# Mutating an antibody Fv against Death on curing protein

A tryptophan in a loop, amid a largely helical surface, was the landmark of this site on the Death on curing protein from Bacillales. The binder was an antibody Fv. All structures and binding effects described here were computed rather than measured, and may be mistaken.

Target sequence: MDQRLVDIYVNWQVRLDEDEWYFAKAFEAITNGLSAEEAFNYIPNAVRMILLLQDDFLIWNTLYFLIRLYSIIR

Starting Fv: VH: EVQLLESGGGLVQPGGSLRLSCAASGLTSKYYIDTWVRQAPGKGLEWVSGITGRRGRTYYADSVKGRFTISRDNSKNTLYLQMNSLRAEDTAVYYCAKLSTVTRSLAYWGQGTLVTVSS VL: DIQMTQSPSSLSASVGDRVTITCRSSQGIGIELAWYQQKPEKAPQSLIYAASVLLSGVPSRFSGSGSGTDFTLTISNLQPEDFATYYCQQADPDGVTFGGGTKVEIK

Computed backbone of the complex, before any changes:
């Protein structure tokens, strides 16, 4: 699994307290500049992360990240 | 189910003050930004103010900065907007709404309360 | 601040028509655009987020598209309950901005 994605969830509550836009900015840093092919190849990382998460808010954020990847593929 | 109910609107003279309240019931996630949005009669929607659920960081539109104060009482699950130095152009229906930073959209809206600023 | 320019400001249409409303942002916003429907004397209701994702319960005759700066809401097979005002919206750390609205009226 890509470590950049894993690192987003480390200490996320503190990071979110400091910046309510934390997840939006963190996922944007991954998706900025991705080609359609790179976004397609990233989808397994997002799906794998969703399957590991237990917090509904984290799952929701990661589902939205998947929507963003899909928008790049199209 | 989340329900938002505004109150405190009414008629006030220019230069006056008014305090709006928004009582929330149901889901009370701290991950939403609580907001006020207003709509002048026959006009479009204008964002006024927001407050974050965790740290209570506040945000204001330039048109109200220095005159309006957003606050929240978490024990009552109630959002407030203290409006001072009111002007005729502040006349509007005021909505409370909850902004999701995930979808970047206003997920829940109240029914609105009318504020009229007139001599 | 990001400005949202919505057009047309109003349009007249008949039941069964296909209508298209456009929204343009002053800066690139990716897919981060929402659409709302507002009926007279009611609060706005969410229709679409992420430019194209319909909320639960929204009829499939509504569709959204676009990315970057140019976005479109399309209503196919316009129904009597669709005569309302529509707003686009973006949000970022600096605040929330709405388009000026599009009033869809019965012809």
């Amino acid at each position: 699994m890509d470590q950049r994605l894993v690192d987003i969830y480390v200490n996320w509550q503190v990071r979110l307290d400091e910046d309510e836009w934390y997840f939006a900015k963190a996922f944007e840093a991954i998706t900025n500049g991705l080609s359609a092919e790179e976004a397609f190849n990233y989808i397994p990382n997002a799906v794998r992360m969703i399957l590991l998460l237990q917090d509904d808010f984290l799952i929701w954020n990661t589902l939205y990240f998947l929507i963003r990847l899909y928008s790049i593929i199209r | 189910e989340v329900q938002l109910l505004e109150s405190g609107g009414g008629l006030v003279q220019p230069g006056g003050s008014l305090r709006l309240s928004c009582a929330a019931s149901g889901l009370t996630s701290k991950y939403y930004i609580d907001t006020w949005v207003r709509q002048a009669p026959g006009k479009g929607l204008e964002w006024v103010s927001g407050i974050t659920g965790r740290r209570g960081r506040t945000y204001y539109a330039d048109s109200v900065k220095g005159r309006f104060t957003i606050s929240r009482d978490n024990s009552k699950n109630t959002l407030y907007l203290q409006m001072n130095s009111l002007r005729a152009e502040d006349t509007a229906v005021y909505y409370c709404a909850k902004l999701s930073t995930v979808t970047r959209s206003l997920a829940y809206w109240g029914q609105g309360t009318l504020v009229t600023v007139s001599s | 601040d990001i400005q949202m320019t919505q057009s047309p400001s109003s349009l007249s249409a008949s039941v069964g028509d296909r209508v298209t409303i456009t929204c343009r942002s002053s800066q690139g916003i990716g897919i981060e655009l929402a659409w709302y429907q507002q009926k007279p004397e009611k609060a706005p209701q969410s229709l679409i987020y992420a430019a194209s994702v319909l909320l639960s319960g929204v009829p499939s005759r509504f569709s959204g598209s676009g990315s970057g700066t140019d976005f479109t809401l399309t209503i196919s097979n316009l129904q009597p309950e669709d005569f309302a005002t529509y707003y686009c919206q973006q949000a970022d750390p600096d605040g929330v901005t709405f388009g000026g609205g599009t009033k869809v009226e019965i012809k």

Numbering is sequential along each chain, not by an antibody scheme.

## Round 1: tyrosine in place of heavy-chain Thr101 and Arg104

In this double-tyrosine CDR-H3 variant, predicted recognition of the target was poorer. Heavy-chain Thr101 had hydrogen-bonded to the backbone of target Glu20 and rested against Trp21. Its replacement lay against target Leu16, Glu20 and Phe57, while heavy-chain Tyr104 took over the backbone bond. Packing on target Trp60 diminished, suggesting that the rings displaced the loop. The starting Fv remained the running best.

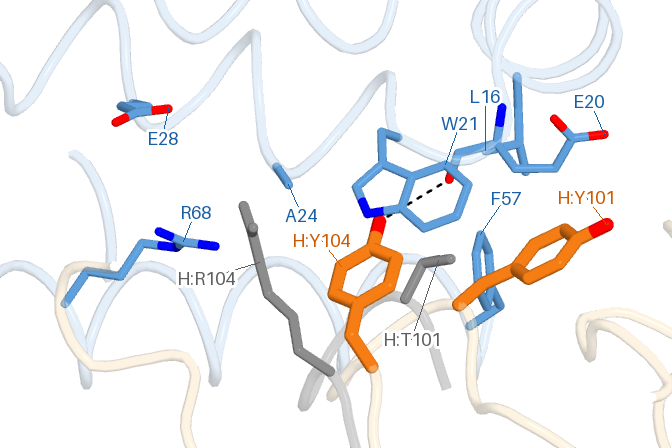
Tyrosines in place of heavy-chain Thr101 and Arg104 near target Glu20 and Trp21, with old side chains gray, new ones orange and target residues blue. Each close-up shows one of several predicted models, with close polar atoms joined by dashes; some don't hold up in repeat predictions, and the text doesn't count them.

## Round 2: lysine in place of light-chain Glu32, leucine in place of light-chain Tyr49

For the binder carrying these mutations, predicted association was strongly disfavored relative to the running best. Glu32, in CDR-L1, had hydrogen-bonded to target Tyr64 and formed a salt bridge with Arg68; lysine paired with target Glu28 instead. The framework leucine lost tyrosine's contacts with target Trp60 and Tyr64. Both charge reversal and lost aromatic packing were plausible causes.

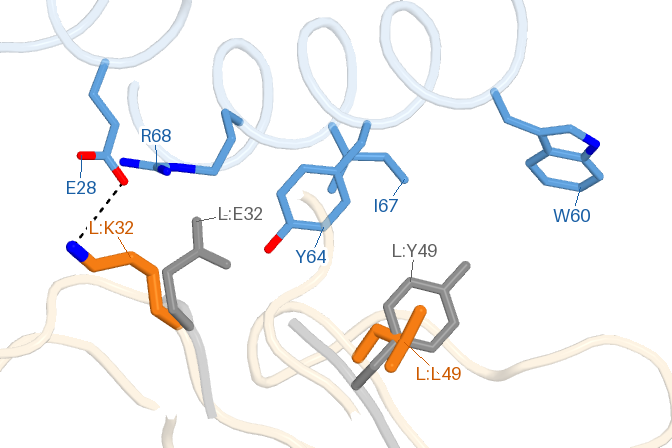
Light-chain Lys32 and Leu49 mutations with target Glu28, Trp60, Tyr64 and Arg68.

## Round 3: phenylalanine in place of heavy-chain Tyr59, isoleucine in place of light-chain Pro93

Relative to the running best, this pair was predicted to disfavor complex formation. Without its hydroxyl, the CDR-H2 ring could not hydrogen-bond to target Glu20, and its packing there also disappeared. The CDR-L3 isoleucine preserved contact with target Trp21, making the missing hydroxyl the likelier cause.

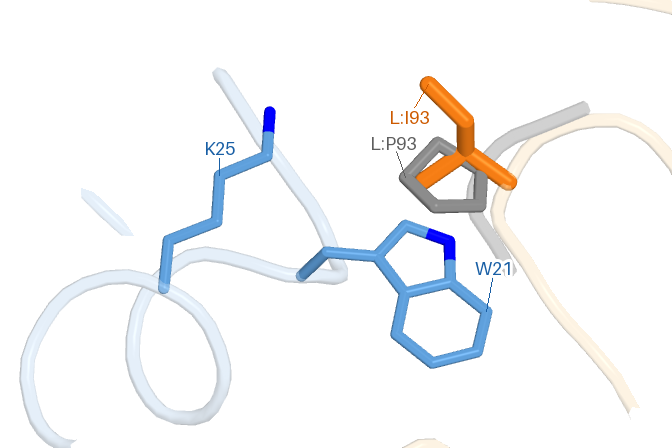
The light-chain Ile93 mutation with target Trp21 and Lys25.

## Round 4: tryptophan in place of heavy-chain Tyr31, tyrosine in place of heavy-chain Thr101

The modelled grip of this variant loosened greatly. The CDR-H1 tryptophan retained target Leu16 and Phe57 but lost Trp12. Heavy-chain Tyr101 again gave up target Trp21 and the Glu20 backbone bond, which this time went unreplaced.

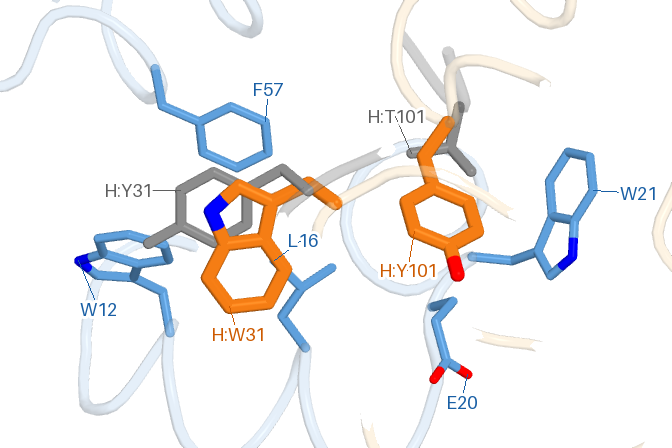
Heavy-chain Trp31 and Tyr101 mutations with target Trp12, Leu16, Glu20 and Phe57.

## Round 5: phenylalanine in place of heavy-chain Ile33, tryptophan in place of light-chain Val53

With these larger side chains, predicted recognition was poorer. The CDR-H1 phenylalanine kept isoleucine's contacts with target Glu20 and Trp21, and the CDR-L2 tryptophan reached target Ile67 more fully. New hydrogen bonds to Glu20 appeared, but the one from heavy-chain Thr101 vanished, perhaps through crowding.

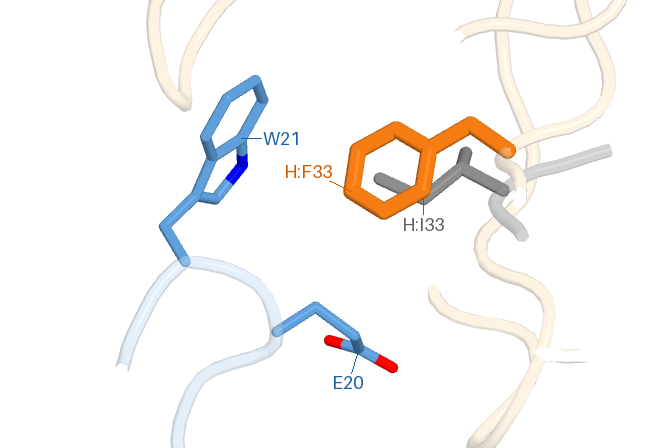
The heavy-chain Phe33 mutation with target Glu20 and Trp21.

## Round 6: tyrosine in place of heavy-chain Arg55 and Thr101

For the binder carrying these tyrosines, computed association was strongly disfavored. Tyr55, in CDR-H2, lay against target Asp17 as arginine had. Heavy-chain Tyr101 once more lacked threonine's backbone bond and its contact with target Trp21. This recurring loss implicated Tyr101, although it was never tested alone.

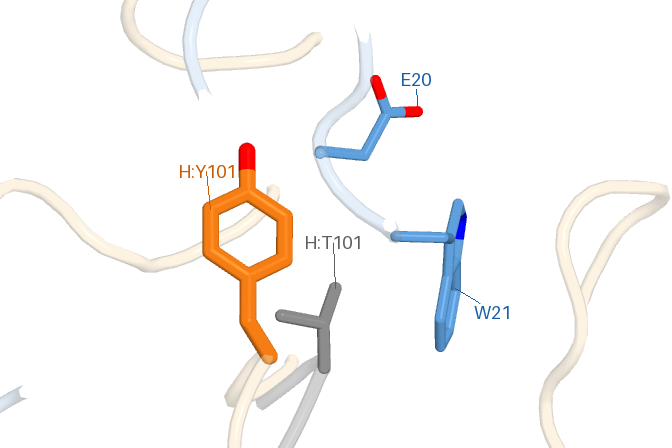
The heavy-chain Tyr101 mutation with target Glu20 and Trp21.

## Round 7: glycine in place of light-chain Ser52, leucine in place of light-chain Asp92

Relative to the running best, these mutations seemed to disfavor the modelled complex. Ser52 in CDR-L2 had only grazed target Arg74, and glycine made no lasting contact. In CDR-L3, leucine merely brushed target Trp21, as aspartate had. These marginal contacts explained little, though the heavy chain lost some packing against target Asp17 and Tyr64.

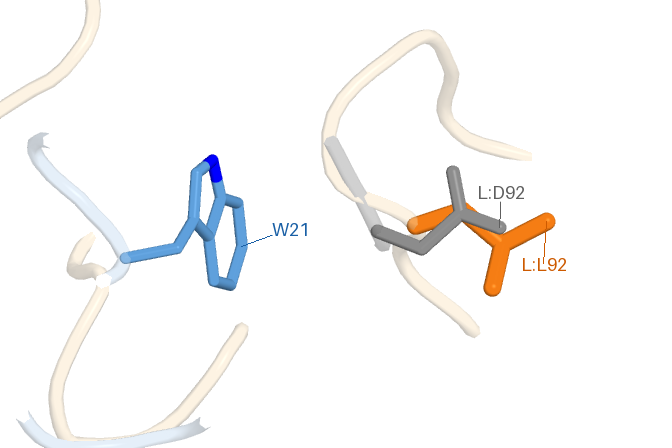
The light-chain Leu92 mutation with target Trp21.

## Round 8: valine in place of heavy-chain Arg104, phenylalanine in place of light-chain Val53

This variant's predicted grip loosened sharply. Valine kept contact with target Trp21 and removed a positive charge near target Arg68, while phenylalanine settled against target Ile67. However, heavy-chain Thr103 and light-chain Glu32 both let go of target Tyr64, which may have outweighed any relief of repulsion.

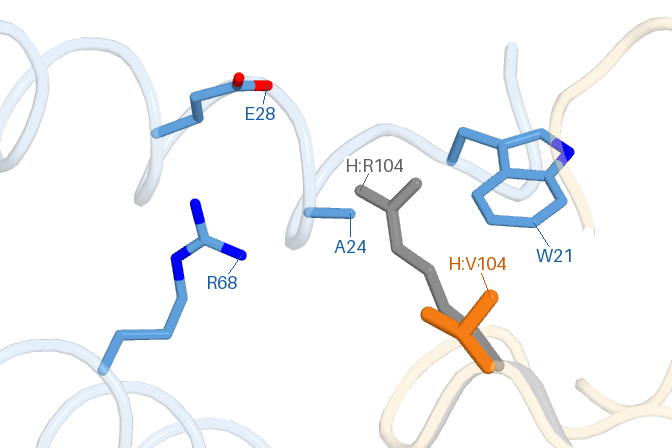
The heavy-chain Val104 mutation with target Trp21 and Arg68.

## Round 9: arginine in place of heavy-chain Thr101, serine in place of light-chain Pro93

In this variant, computed recognition was poorer. The long arginine reached target Leu16 and Phe57 but abandoned Trp21 and the Glu20 backbone. Serine only skimmed target Trp21, where proline had packed. Like tyrosine, arginine seemed too large to do threonine's job.

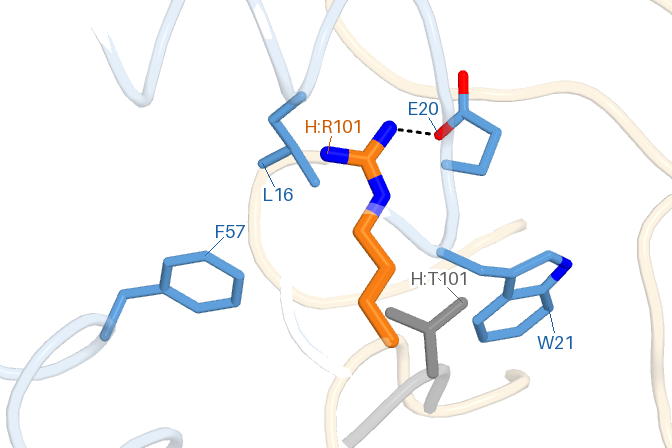
The heavy-chain Arg101 mutation with target Leu16, Glu20, Trp21 and Phe57.

## Round 10: valine in place of heavy-chain Ile33, leucine in place of heavy-chain Arg104

For the binder carrying this pair, predicted association was heavily disfavored. Valine, a carbon shorter than isoleucine, lost hold of target Glu20 and Trp21. Leucine still met Trp21, but heavy-chain Thr101 lost its backbone bond and packing, and heavy-chain Val102 left target Tyr64, suggesting a shifted CDR-H3.

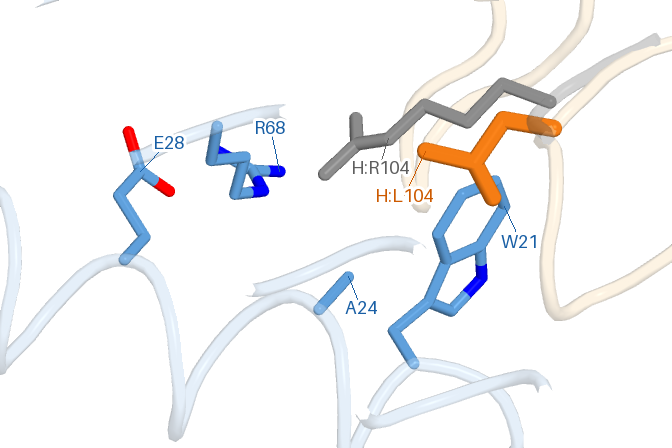
The heavy-chain Leu104 mutation with target Trp21 and Arg68.

## Round 11: lysine in place of heavy-chain Tyr31, valine in place of heavy-chain Ile33

Relative to the running best, these CDR-H1 mutations were predicted to disfavor complex formation. Lysine lay along target Leu16 and Phe57 but missed Trp12, which tyrosine had covered. Valine lost target Trp21 and scarcely reached Glu20. Both probably sacrificed useful packing surface.

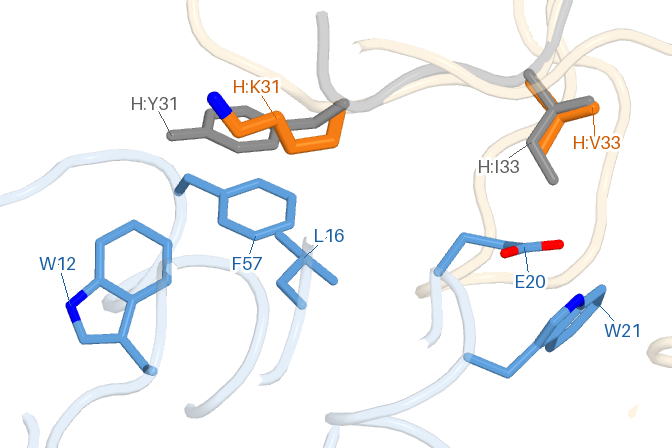
Heavy-chain Lys31 and Val33 mutations with target Trp12, Leu16, Glu20 and Trp21.

## Round 12: serine in place of heavy-chain Thr103, aspartate in place of light-chain Glu32

The modelled grip of this variant tightened. The CDR-H3 serine retained target Trp60 and Tyr64. Aspartate preserved the hydrogen bond to target Tyr64 and the salt bridge to Arg68, although it lost packing on Tyr64 and lay near the like-charged Glu28. Light-chain Ile31 gained target Ile67, but had also done so in poorer variants. Smaller side chains may have eased the fit, though the contacts did not establish this. Both mutations were carried forward in the new running best.

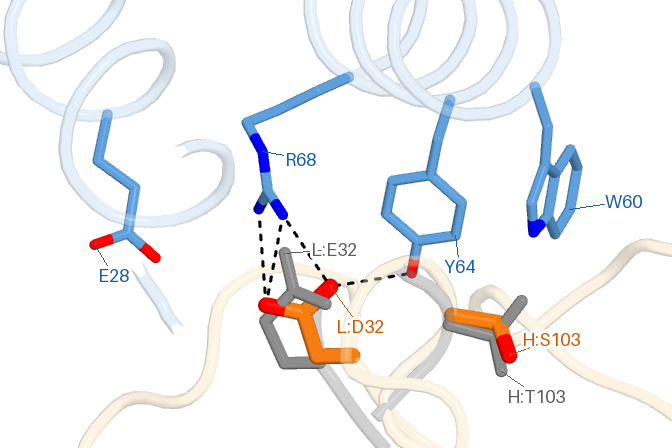
Light-chain Asp32 and heavy-chain Ser103 mutations with target Trp60, Tyr64 and Arg68.

## Round 13: lysine in place of heavy-chain Arg55, alanine in place of heavy-chain Leu99

With these mutations, predicted recognition was poorer. In the new running best, heavy-chain Arg55 made a salt bridge to target Asp17 and a hydrogen bond to its backbone. Lysine kept only the packing, suggesting that charge could not substitute for arginine's branched guanidinium group. The CDR-H3 alanine lost leucine's faint contact with target Trp21, and the backbone bond from heavy-chain Thr101 also disappeared.

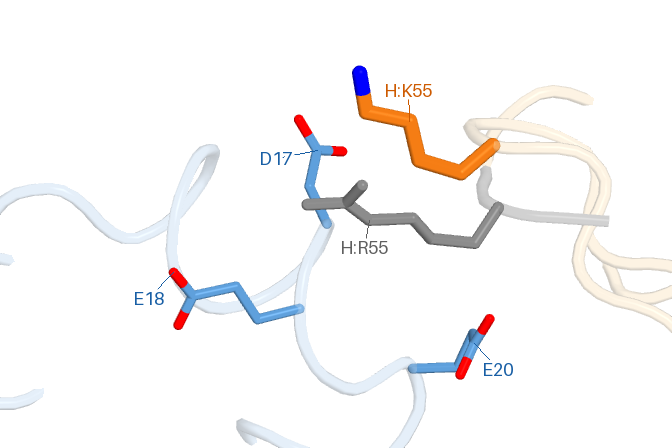
The heavy-chain Lys55 mutation with target Asp17, Glu18 and Glu20.

## Round 14: leucine in place of heavy-chain Ile33, phenylalanine in place of heavy-chain Arg57

For this binder, computed association was disfavored relative to the running best. Leucine met target Glu20 instead of Trp21, and the CDR-H2 phenylalanine could not supply arginine's hydrogen bond to the target Glu18 backbone. Heavy-chain Val102 also traded target Phe57 and Trp60 for Phe23, suggesting a wider rearrangement.

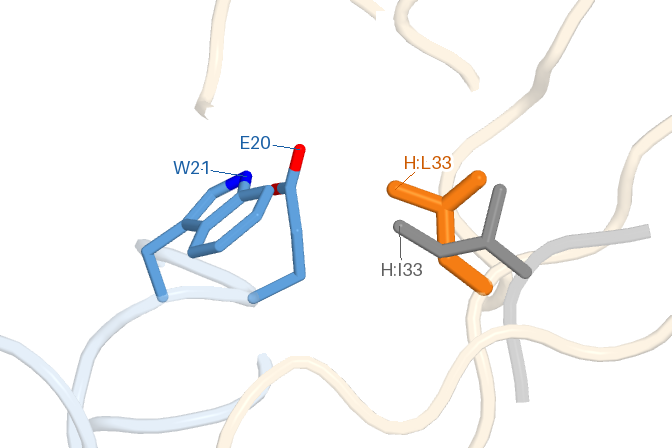
The heavy-chain Leu33 mutation with target Glu20 and Trp21.

## Round 15: tryptophan in place of heavy-chain Tyr31, tyrosine in place of light-chain Val53

Relative to the running best, this pair seemed to leave predicted complex formation about the same, and it was not kept. Tryptophan covered target Trp12, Leu16 and Phe57 as its predecessor had, and light-chain Tyr53 matched valine's contact with target Ile67. This tolerance pointed further to heavy-chain Tyr101 as the liability in round 4.

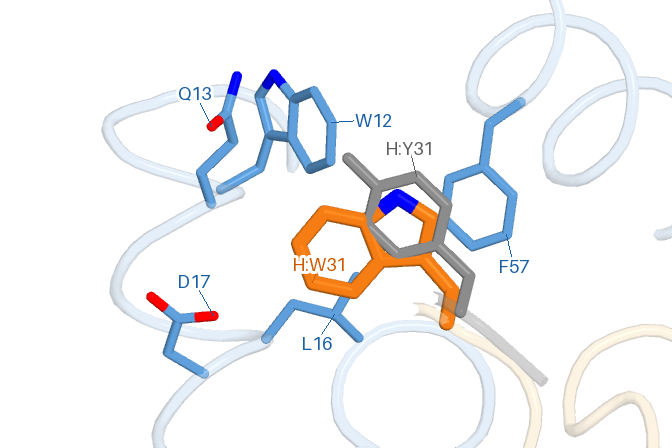
The heavy-chain Trp31 mutation with target Trp12, Leu16 and Phe57.

## Round 16: isoleucine in place of heavy-chain Arg54, leucine in place of heavy-chain Arg104

The predicted grip of this variant loosened. The CDR-H2 isoleucine still touched target Asp17 but could not form arginine's salt bridge. Leucine kept target Trp21 but forfeited the bridge to target Glu28 that arginine made in the running best. As in the earlier Leu104 variant, heavy-chain Thr101 lost its backbone bond and packing.

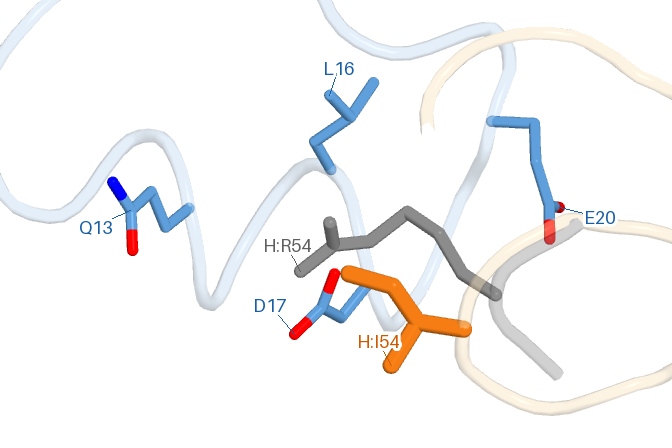
The heavy-chain Ile54 mutation with target Asp17 and Glu20.

## Round 17: glycine in place of heavy-chain Thr52, histidine in place of heavy-chain Arg104

In this variant, predicted recognition was better, and both mutations were kept. Histidine maintained contact with target Trp21, shedding both the Glu28 salt bridge and the like charge near Arg68. The CDR-H2 glycine largely withdrew from target Glu20, perhaps making room for heavy-chain Tyr59, which regained its hydrogen bond there. Neither mutation was isolated, and charge removal alone seemed insufficient, since variants with tyrosine, valine or leucine at heavy-chain position 104 had fared worse.

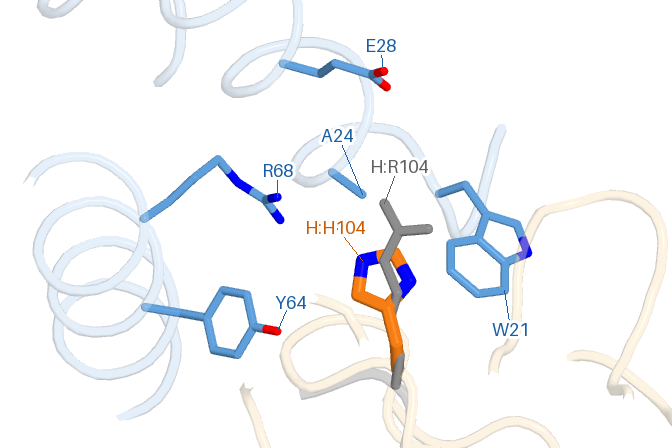
The heavy-chain His104 mutation with target Trp21, Glu28 and Arg68.

## The design with heavy-chain Gly52, Ser103 and His104 and light-chain Asp32

The round 17 design was the best overall. It was predicted to bind better than the starting Fv, and its interface was modelled with confidence.

Final Fv: VH: EVQLLESGGGLVQPGGSLRLSCAASGLTSKYYIDTWVRQAPGKGLEWVSGIGGRRGRTYYADSVKGRFTISRDNSKNTLYLQMNSLRAEDTAVYYCAKLSTVSHSLAYWGQGTLVTVSS VL: DIQMTQSPSSLSASVGDRVTITCRSSQGIGIDLAWYQQKPEKAPQSLIYAASVLLSGVPSRFSGSGSGTDFTLTISNLQPEDFATYYCQQADPDGVTFGGGTKVEIK

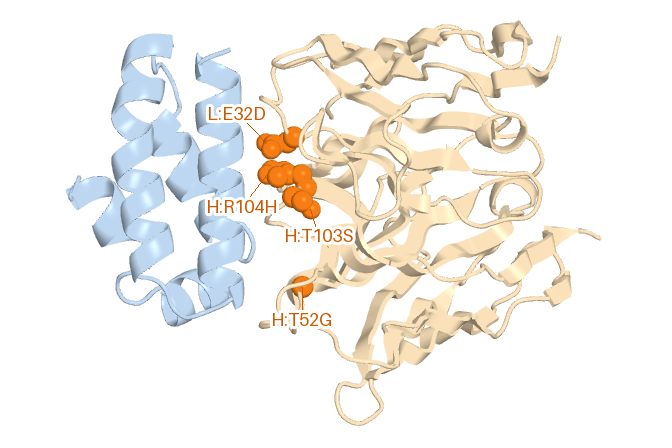
The final complex, with the target pale blue, the binder pale orange and the mutated side chains as orange spheres.

## What the predictions favored

Around target Glu20 and Trp21, the predictions favored closely fitted heavy-chain residues: a small hydrogen-bond donor in Thr101, isoleucine at 33, a hydroxyl-bearing ring in Tyr59, and histidine at 104 together with glycine at 52. Heavy-chain Arg54 and Arg55 complemented the acidic target Asp17, and an aromatic ring at heavy-chain position 31 covered target Trp12, Leu16 and Phe57.

Along the target helix bearing Trp60 and Tyr64, they favored compact heavy-chain Val102 and Ser103 alongside aromatic light-chain Tyr49, with a short acid, light-chain Asp32, linking target Tyr64 and Arg68.

Because mutations always came in pairs, individual preferences remained inferences. The predictions argued against bulk at heavy-chain position 101, reshaping heavy-chain Ile33, aliphatic residues at heavy-chain position 104, replacing the CDR-H2 arginines and reversing the charge at light-chain position 32.